User: My target is a recombinase family protein from Pseudomonas: MRTLAYVSTNSLSTEIQRCEIAQLHNVEHWFADEALSESVSVLEQPGFMDALKFARRGDTLIVHSIQSLGKCSLELFDALKALRAKGANVISVQEGFDLSSPQAKAFLKTAGGLAQLKRIISGGQNSTAKRANH

My starting design is an 88-residue minibinder: MKKKKKTKKMKKLLDFHLKEFVDRIDDIVKSYSKNPKLAEFIYEFAEQFLKSFAASIPEDDPEKRKVFRRYMRKLRRRERRFRRRRRR

The predicted pose of the binder on its target:
Amino acid sequence: MRTLAYVSTNSLSTEIQRCEIAQLHNVEHWFADEALSESVSVLEQPGFMDALKFARRGDTLIVHSIQSLGKCSLELFDALKALRAKGANVISVQEGFDLSSPQAKAFLKTAGGLAQLKRIISGGQNSTAKRANH
Amino acid sequence: MKKKKKTKKMKKLLDFHLKEFVDRIDDIVKSYSKNPKLAEFIYEFAEQFLKSFAASIPEDDPEKRKVFRRYMRKLRRRERRFRRRRRR
């Protein structure tokens, strides 16, 4: 079981995020982005995508705040879903969010159902979305 | 005629899924009873999620927007009650 960490420049410098994470966790691999302030999706950030590619089943990704994975709820949901599909856990230092918890699993299932309905009602889908489900 | 049936069916589907979403959020928040910071995060995320969904509804569909506003108000009332108990 490996411990990874992801930091990106938002409201707090990556240096402070690194320090606070390192005080609590023994991180084996660090990933970082110098995201501009108007970043829309972490799935478009090279540092996060490197972390996602590196992650294996059983790994834990530490973030300083769950907001580091997305500024809007749909993009945060997509990032969490991608990490879960890898079998990786996510822990946030600030909120104590734990993706492996039964509550997080219930939350993602609930949000996923509504997100699917939103796609159908809006009539649109992103170009990266597979056509396999419709 | 067929358009009317389709619209009524879609509205019922939306109402069902929104009700399920709000009810499940309440269950999740109750299970975080010993972790109020997480419960607060879940409410904030759920509210933002509904706002984002509501923003994608065309303005020429007032019936769907009414359904969203109803469930948004329910969620906000639950969050407000939760914060009041925390503040005491």
């Amino acid at each position: 079981m490996r411990t990874l960490a992801y930091v990106s420049t938002n409201s707090l410098s990556t240096e402070i995020q690194r320090c606070e994470i390192a005080q609590l966790h023994n991180v084996e691999h660090w990933f970082a982005d110098e995201a501009l302030s108007e970043s829309v999706s972490v799935l478009e950030q090279p540092g996060f995508m490197d972390a996602l590619k590196f992650a294996r089943r059983g790994d834990t990704l530490i973030v300083h705040s769950i907001q580091s994975l997305g500024k809007c709820s749909l993009e945060l949901f997509d990032a969490l879903k991608a990490l879960r599909a890898k079998g990786a856990n996510v822990i946030s230092v600030q909120e104590g969010f734990d993706l492996s918890s039964p509550q997080a699993k219930a939350f993602l299932k609930t949000a996923g159902g509504l997100a699917q309905l939103k796609r159908i009602i809006s009539g649109g889908q992103n170009s990266t979305a597979k056509r396999a489900n419709h | 005629m067929k358009k009317k049936k389709k619209t009524k069916k879609m509205k019922k589907l939306l109402d069902f899924h929104l009700k399920e979403f709000v009810d499940r959020i309440d269950d999740i928040v109750k299970s975080y009873s010993k972790n109020p910071k997480l419960a607060e995060f879940i409410y904030e995320f759920a509210e933002q999620f509904l706002k984002s969904f509501a923003a994608s509804i065309p303005e020429d569909d007032p019936e769907k927007r009414k359904v969203f506003r109803r469930y948004m108000r329910k969620l906000r009332r639950r969050e407000r009650r939760f914060r009041r108990r925390r503040r005491r």

How does it sit?

Advisor: Its first helix lies along a target helix, from target Ala106 to Ile121. Its second helix touches that stretch too, and reaches target Ser73, Leu76 and Phe97. None of these binders has been made or tested, so all structures and outcomes are predictions.

User: As a first step, is mutating binder Phe41 to Tyr and Phe53 to Val likely to harm binding?

Advisor: Yes, likely harmful. Tyr41 keeps target Leu76 but loses Ile66, and the smaller Val53 no longer reaches target Leu114. Either loss of hydrophobic contact could be responsible.

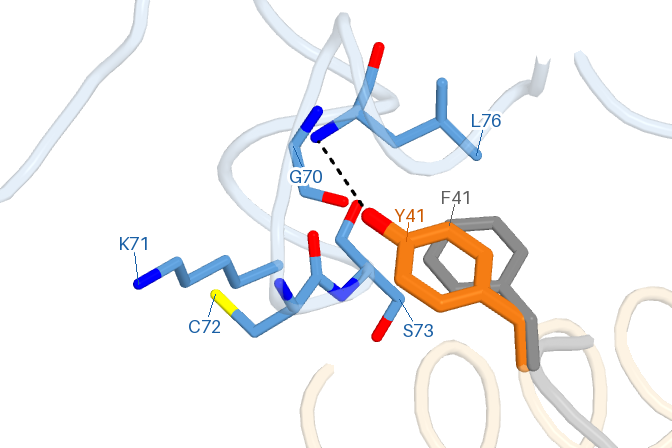
Phe41 to Tyr near target Ser73 and Leu76, the old binder overlaid on the new pose, with the old side chain gray, the new orange and target residues blue. In every panel, a dashed line is a polar contact in that particular model; the text goes by what most predictions agree on, which may be fewer bonds.

User: Would ordering Asp27 to Asn, Lys37 to Ala and Gln48 to Glu give me a better binder?

Advisor: No, a worse one is predicted. Position 27 has no stable contact either way, Ala37 gives up a faint touch on target Gln94, and Glu48 keeps target Ser73 but loses Cys72. These small changes don't identify a cause.

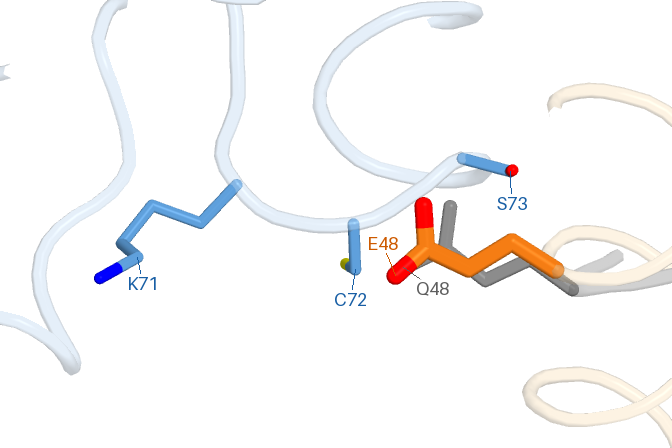
Gln48 to Glu beside target Lys71, Cys72 and Ser73.

User: What's your verdict on Lys12 to Val with Phe49 to Trp: help, hindrance or neither?

Advisor: A predicted help, and both mutations enter the best design so far. Trp49 trades a hydrogen bond with target Ser73 for one to the backbone of target Ala111, and contact with target Ala115 for Phe77. Its larger ring, with an NH donor, plausibly suits this pocket. Position 12 stays off the interface, but its effect isn't separated.

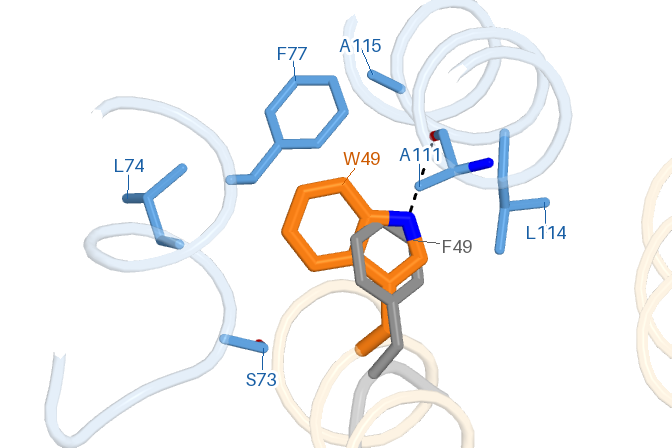
Phe49 to Trp among target Ser73, Phe77 and Ala111.

User: Are His17 to Met, Gln48 to Val and Trp49 to Ala likely to be harmful?

Advisor: Yes, likely very harmful. No reliable pose emerges, so the new contacts are unknown. Alanine probably leaves the tryptophan's pocket empty, though His17's contact with target Leu117 and Gln48's hydrogen bond to target Ser73 are also at stake.

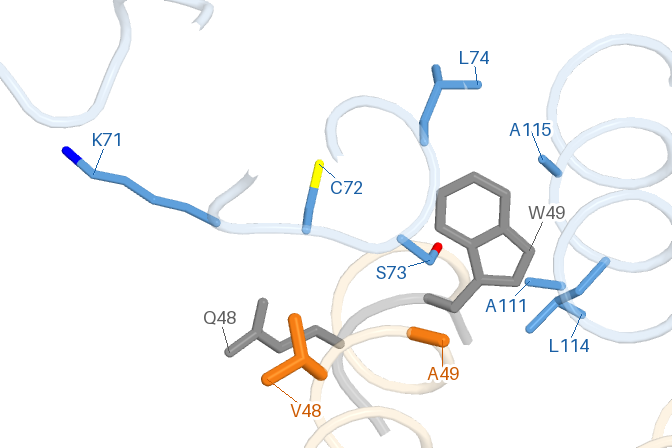
Trp49 to Ala and Gln48 to Val near target Ser73 and Ala111.

User: Would Phe41 to Val alone give me a better binder?

Advisor: No, it's predicted to be far worse, with no dependable placement. Phe41 rests against target Ile66, Leu76, Phe97 and Phe107, and valine is presumably too short to span that hydrophobic cluster.

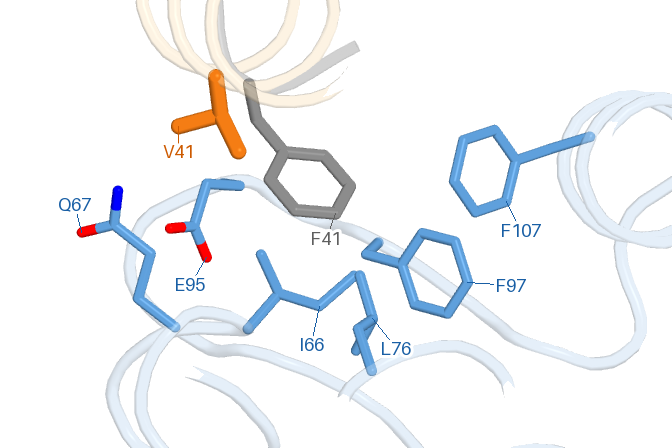
Phe41 to Val among target Ile66, Leu76, Phe97 and Phe107.

User: Do Asn35 to Leu and Leu38 to Lys help, hinder or neither?

Advisor: They're expected to hinder badly, and the pose is uncertain. Leucine's side chain can't replace Asn35's hydrogen bond to the backbone of target Glu95, while lysine brings a charge where Leu38 meets target Phe97. Either could matter.

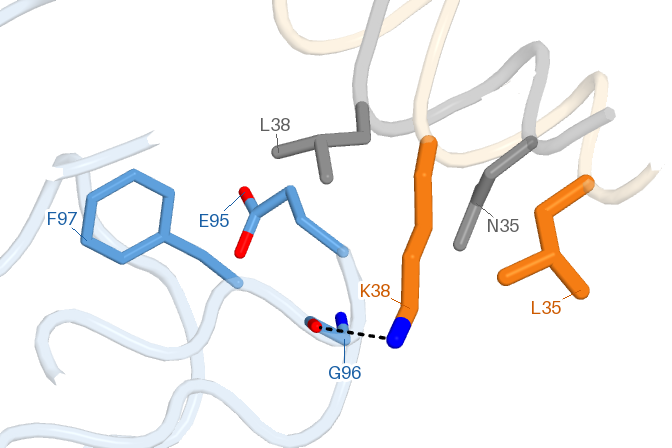
Leu38 to Lys and Asn35 to Leu by target Glu95 and Phe97.

User: Is combining Phe21 to Ser, Leu38 to Arg and Lys64 to Gln likely to hurt?

Advisor: Yes, likely severely, leaving no trustworthy pose. Phe21 covers target Thr110 and Leu114, and Leu38 covers target Phe97, so polar replacements probably sacrifice packing. Lys64 only grazes target Gln125.

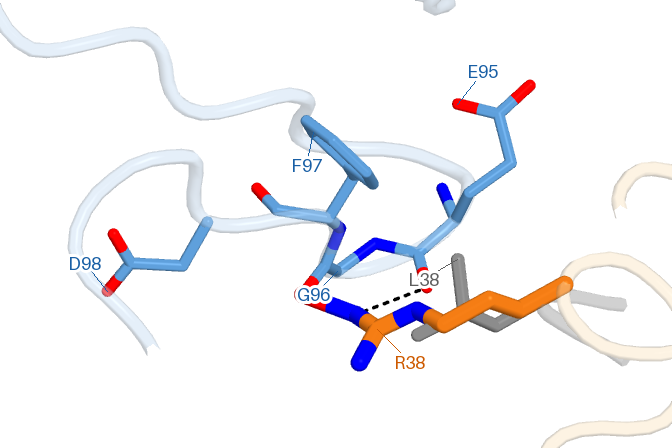
Leu38 to Arg near target Glu95, Phe97 and Asp98.

User: Would ordering Ile25 to Gln, Phe53 to Trp and Ser56 to Gln improve on what I have?

Advisor: No, expect a far worse binder, with its position unresolved. Ile25 touches target Thr110, while Phe53 and Ser56 both meet target Lys118. Added polarity at 25 or crowding at 53 and 56 could explain it.

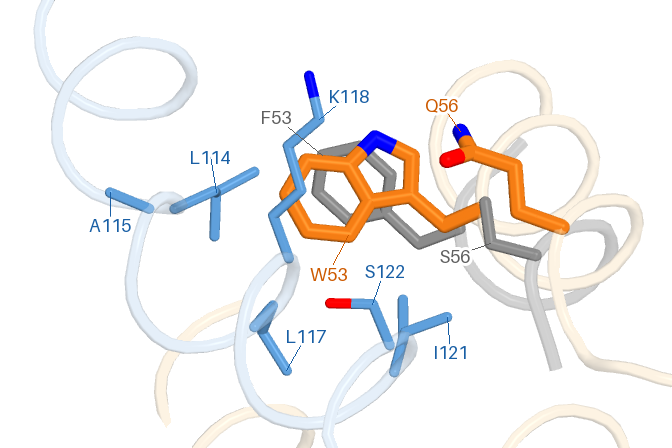
Phe53 to Trp and Ser56 to Gln near target Leu114 and Lys118.

User: Your verdict on Leu38 to Phe with Phe45 to Tyr?

Advisor: A large predicted hindrance. Tyr45 gains a hydrogen bond to the backbone of target Gly70 but loses target Phe77 and Ala111, and Phe38 keeps only target Phe97. The new bond apparently can't repay the disturbed packing.

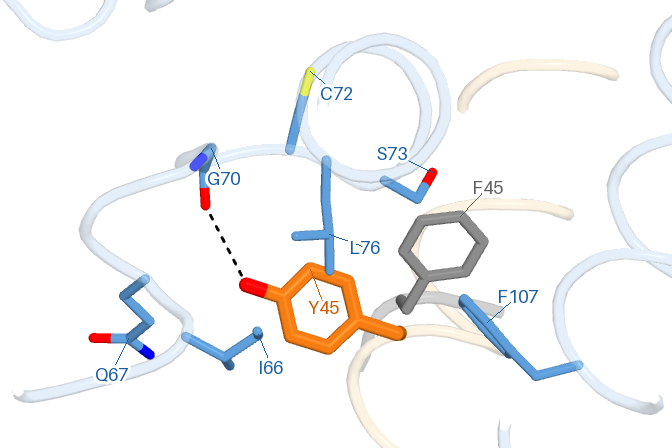
Phe45 to Tyr among target Gly70, Ser73, Leu76 and Phe107.

User: Are His17 to Gln, Arg24 to Asn and Lys37 to Gln likely to harm binding?

Advisor: Yes, likely by a lot. Gln17 adds target Leu114 and Asn24 hydrogen-bonds to target Thr110, but Gln37 lets go of target Glu95. Binder Ile25, Ile28 and Phe41 also lose contacts, which may outweigh the gains.

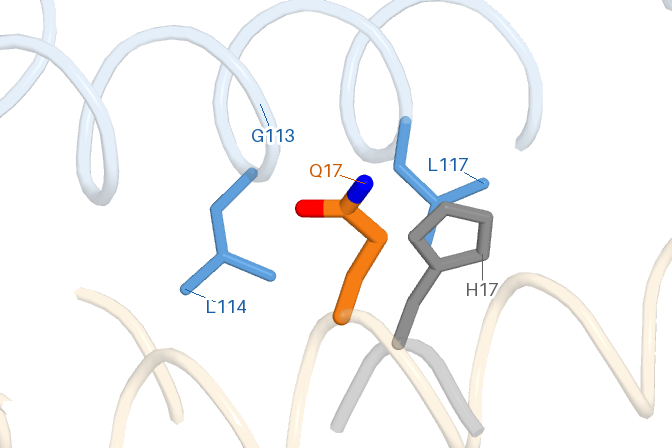
His17 to Gln beside target Gly113, Leu114 and Leu117.

User: Would Lys64 to Met give me a better binder?

Advisor: Yes, a better one is predicted, and it becomes the best design so far. On the binder's third helix, lysine only brushes target Gln125, whereas methionine settles against target Ile121. A flexible, uncharged chain probably suits that hydrophobic spot.

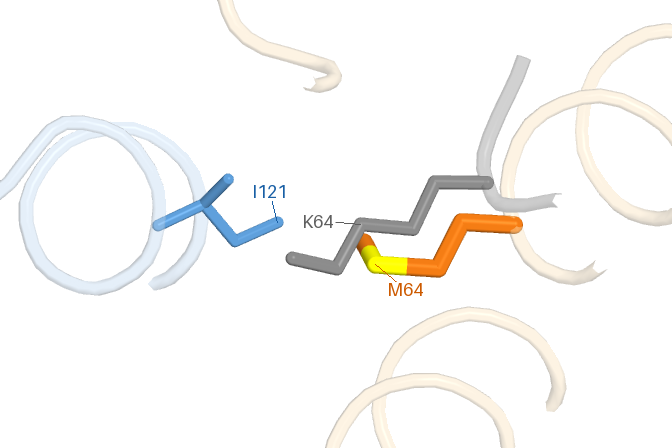
Lys64 to Met by target Ile121, the old binder overlaid on the new pose.

User: Phe21 to Tyr, Asn35 to His and Leu50 to Asn: help, hindrance or neither?

Advisor: A major hindrance is expected, with no convincing pose. Phe21 nestles among target Phe107, Thr110, Ala111 and Leu114, where a hydroxyl may not fit. Asn35's hydrogen bonds to the target backbone are also at risk, and Leu50, scarcely touching the target, may support the binder's fold.

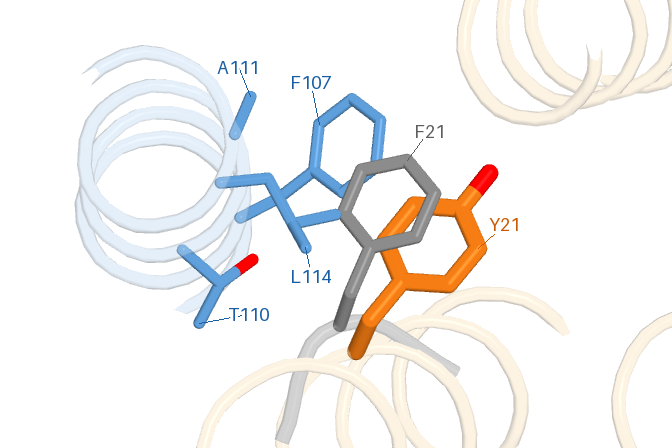
Phe21 to Tyr near target Phe107 and Leu114, the variant overlaid on the earlier pose.

User: Are Arg24 to Met, Phe41 to Arg and Trp49 to Thr likely to be harmful?

Advisor: Yes, likely very harmful, and the binder shifts. Arg41 forms a salt bridge with target Glu95 but leaves target Leu76 and Phe97. Thr49 hydrogen-bonds to target Ser73 but loses target Phe77, Ala111 and Leu114, and Met24 loses target Phe107. Polar bonds seem a poor substitute for aromatic packing here.

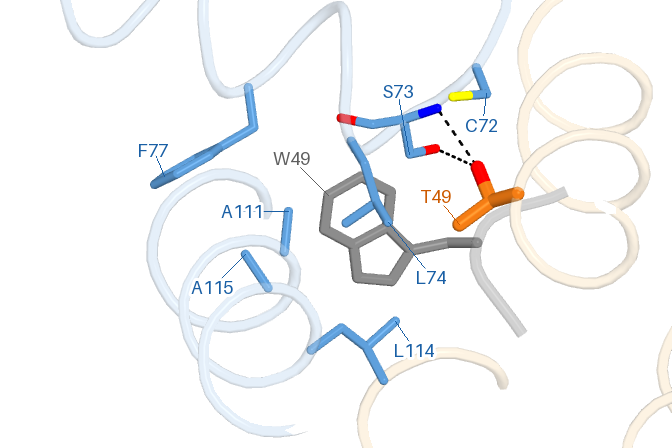
Trp49 to Thr among target Ser73, Phe77 and Ala111.

User: Would ordering Phe21 to Leu with Leu38 to Ala get me a better binder?

Advisor: No, the prediction is far worse, without a reliable pose. Both remain nonpolar but shrink, at sites facing target Phe107 and Phe97 respectively, so size probably matters at one or both.

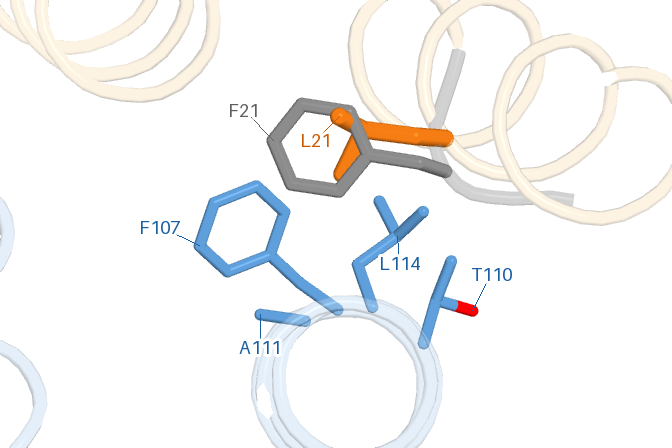
Phe21 to Leu near target Phe107, Thr110 and Leu114.

User: How do you judge Met10 to Ile, Lys37 to Pro and Phe53 to Leu?

Advisor: A strong predicted hindrance. Ile10 hardly reaches target Ile121, Pro37 loses target Gln94 and Glu95, and Leu53 keeps target Lys118 but loses Leu114, Leu117 and Ile121. Proline may also disturb the second helix.

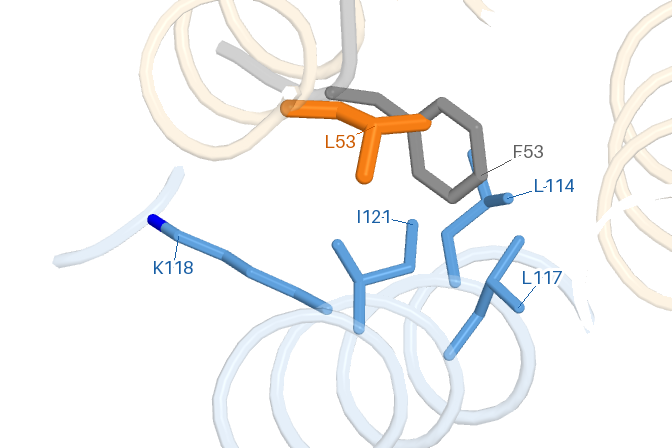
Phe53 to Leu among target Leu114, Leu117, Lys118 and Ile121.

User: Is Lys6 to Arg likely to hurt?

Advisor: No, likely neutral, so it isn't kept. Lysine has no lasting target contact, and arginine, with the same charge, merely skims target Ile120.

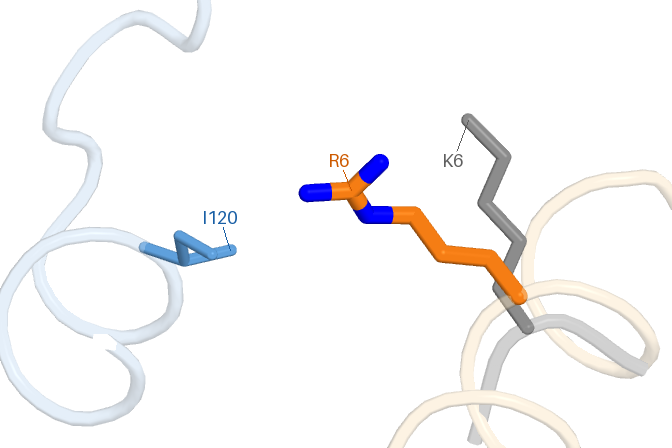
Lys6 to Arg near target Ile120.

User: Would Gln48 to Glu by itself give me a better binder?

Advisor: No, a predicted equivalent, so Gln48 stays. Both hydrogen-bond to the backbone of target Ser73, and glutamate's added contact with target Cys72 and Ser73 brings no evident benefit.

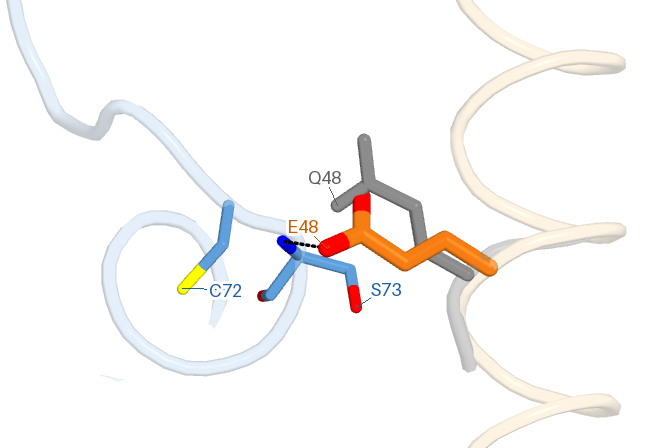
Gln48 to Glu beside target Cys72 and Ser73.

User: And Glu20 to Ala, Tyr32 to Asn and Gln48 to Glu together: help, hindrance or neither?

Advisor: A predicted help, and all three join the best design so far. Positions 20 and 32 remain marginal to the interface, and Glu48 sits as in the previous step, suggesting the gain needs at least one of the other mutations. Elsewhere, binder Ser52 gains a backbone hydrogen bond to target Lys118 and binder Pro58 meets target Gln125, but the cause remains unclear.

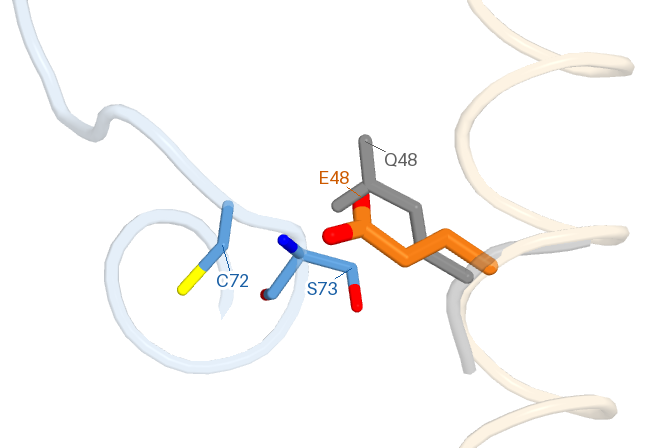
Gln48 to Glu with target Cys72 and Ser73.

User: Are Asp26 to Glu, Lys37 to Ala and Arg87 to Ala likely to harm binding?

Advisor: No, likely neutral, and they aren't carried forward. Positions 26 and 87 make no stable target contact, and Ala37 loses target Gln94 but still touches Glu95.

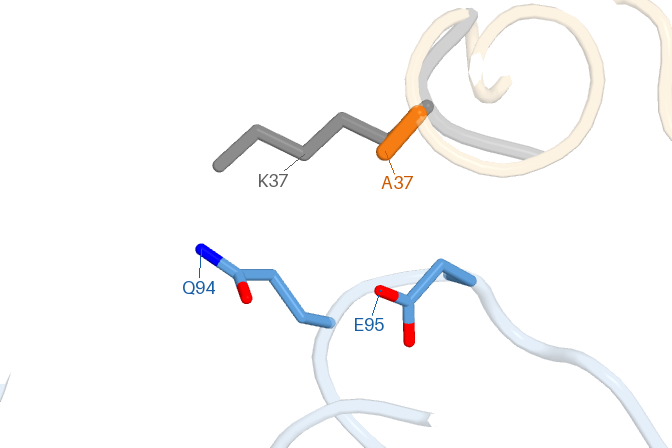
Lys37 to Ala beside target Gln94 and Glu95.

User: Which design is best overall?

Advisor: The one carrying Lys12 to Val, Glu20 to Ala, Tyr32 to Asn, Gln48 to Glu, Phe49 to Trp and Lys64 to Met. It has a confidently modelled interface and is predicted to be far better than the start.

Its sequence is: MKKKKKTKKMKVLLDFHLKAFVDRIDDIVKSNSKNPKLAEFIYEFAEEWLKSFAASIPEDDPEMRKVFRRYMRKLRRRERRFRRRRRR

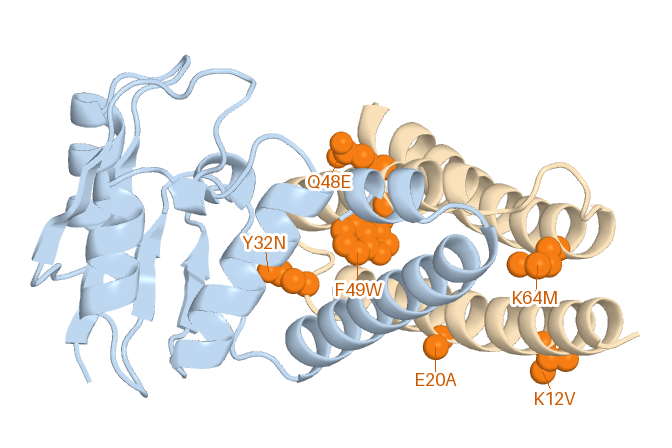
The final complex, target pale blue and binder pale orange, with side chains that differ from the start as orange spheres.

User: What does this target want from a binder?

Advisor: The predictions favor large hydrophobic side chains across the core: Phe41 against target Ile66, Leu76 and Phe97, Trp49 between target Phe77 and Ala111, and Phe21, Phe45 and Phe53 along target Phe107 to Lys118. Around them, they favor Leu38 on target Phe97, Met64 on target Ile121, and hydrogen bonds to the target backbone from Asn35 and from Gln or Glu at 48. The evidence is cleanest for Phe41 and Met64, since most other positions change only in groups.

They disfavor shrinking the core residues, adding hydroxyls to their rings, or replacing them with polar or charged side chains, even when a new hydrogen bond or salt bridge forms.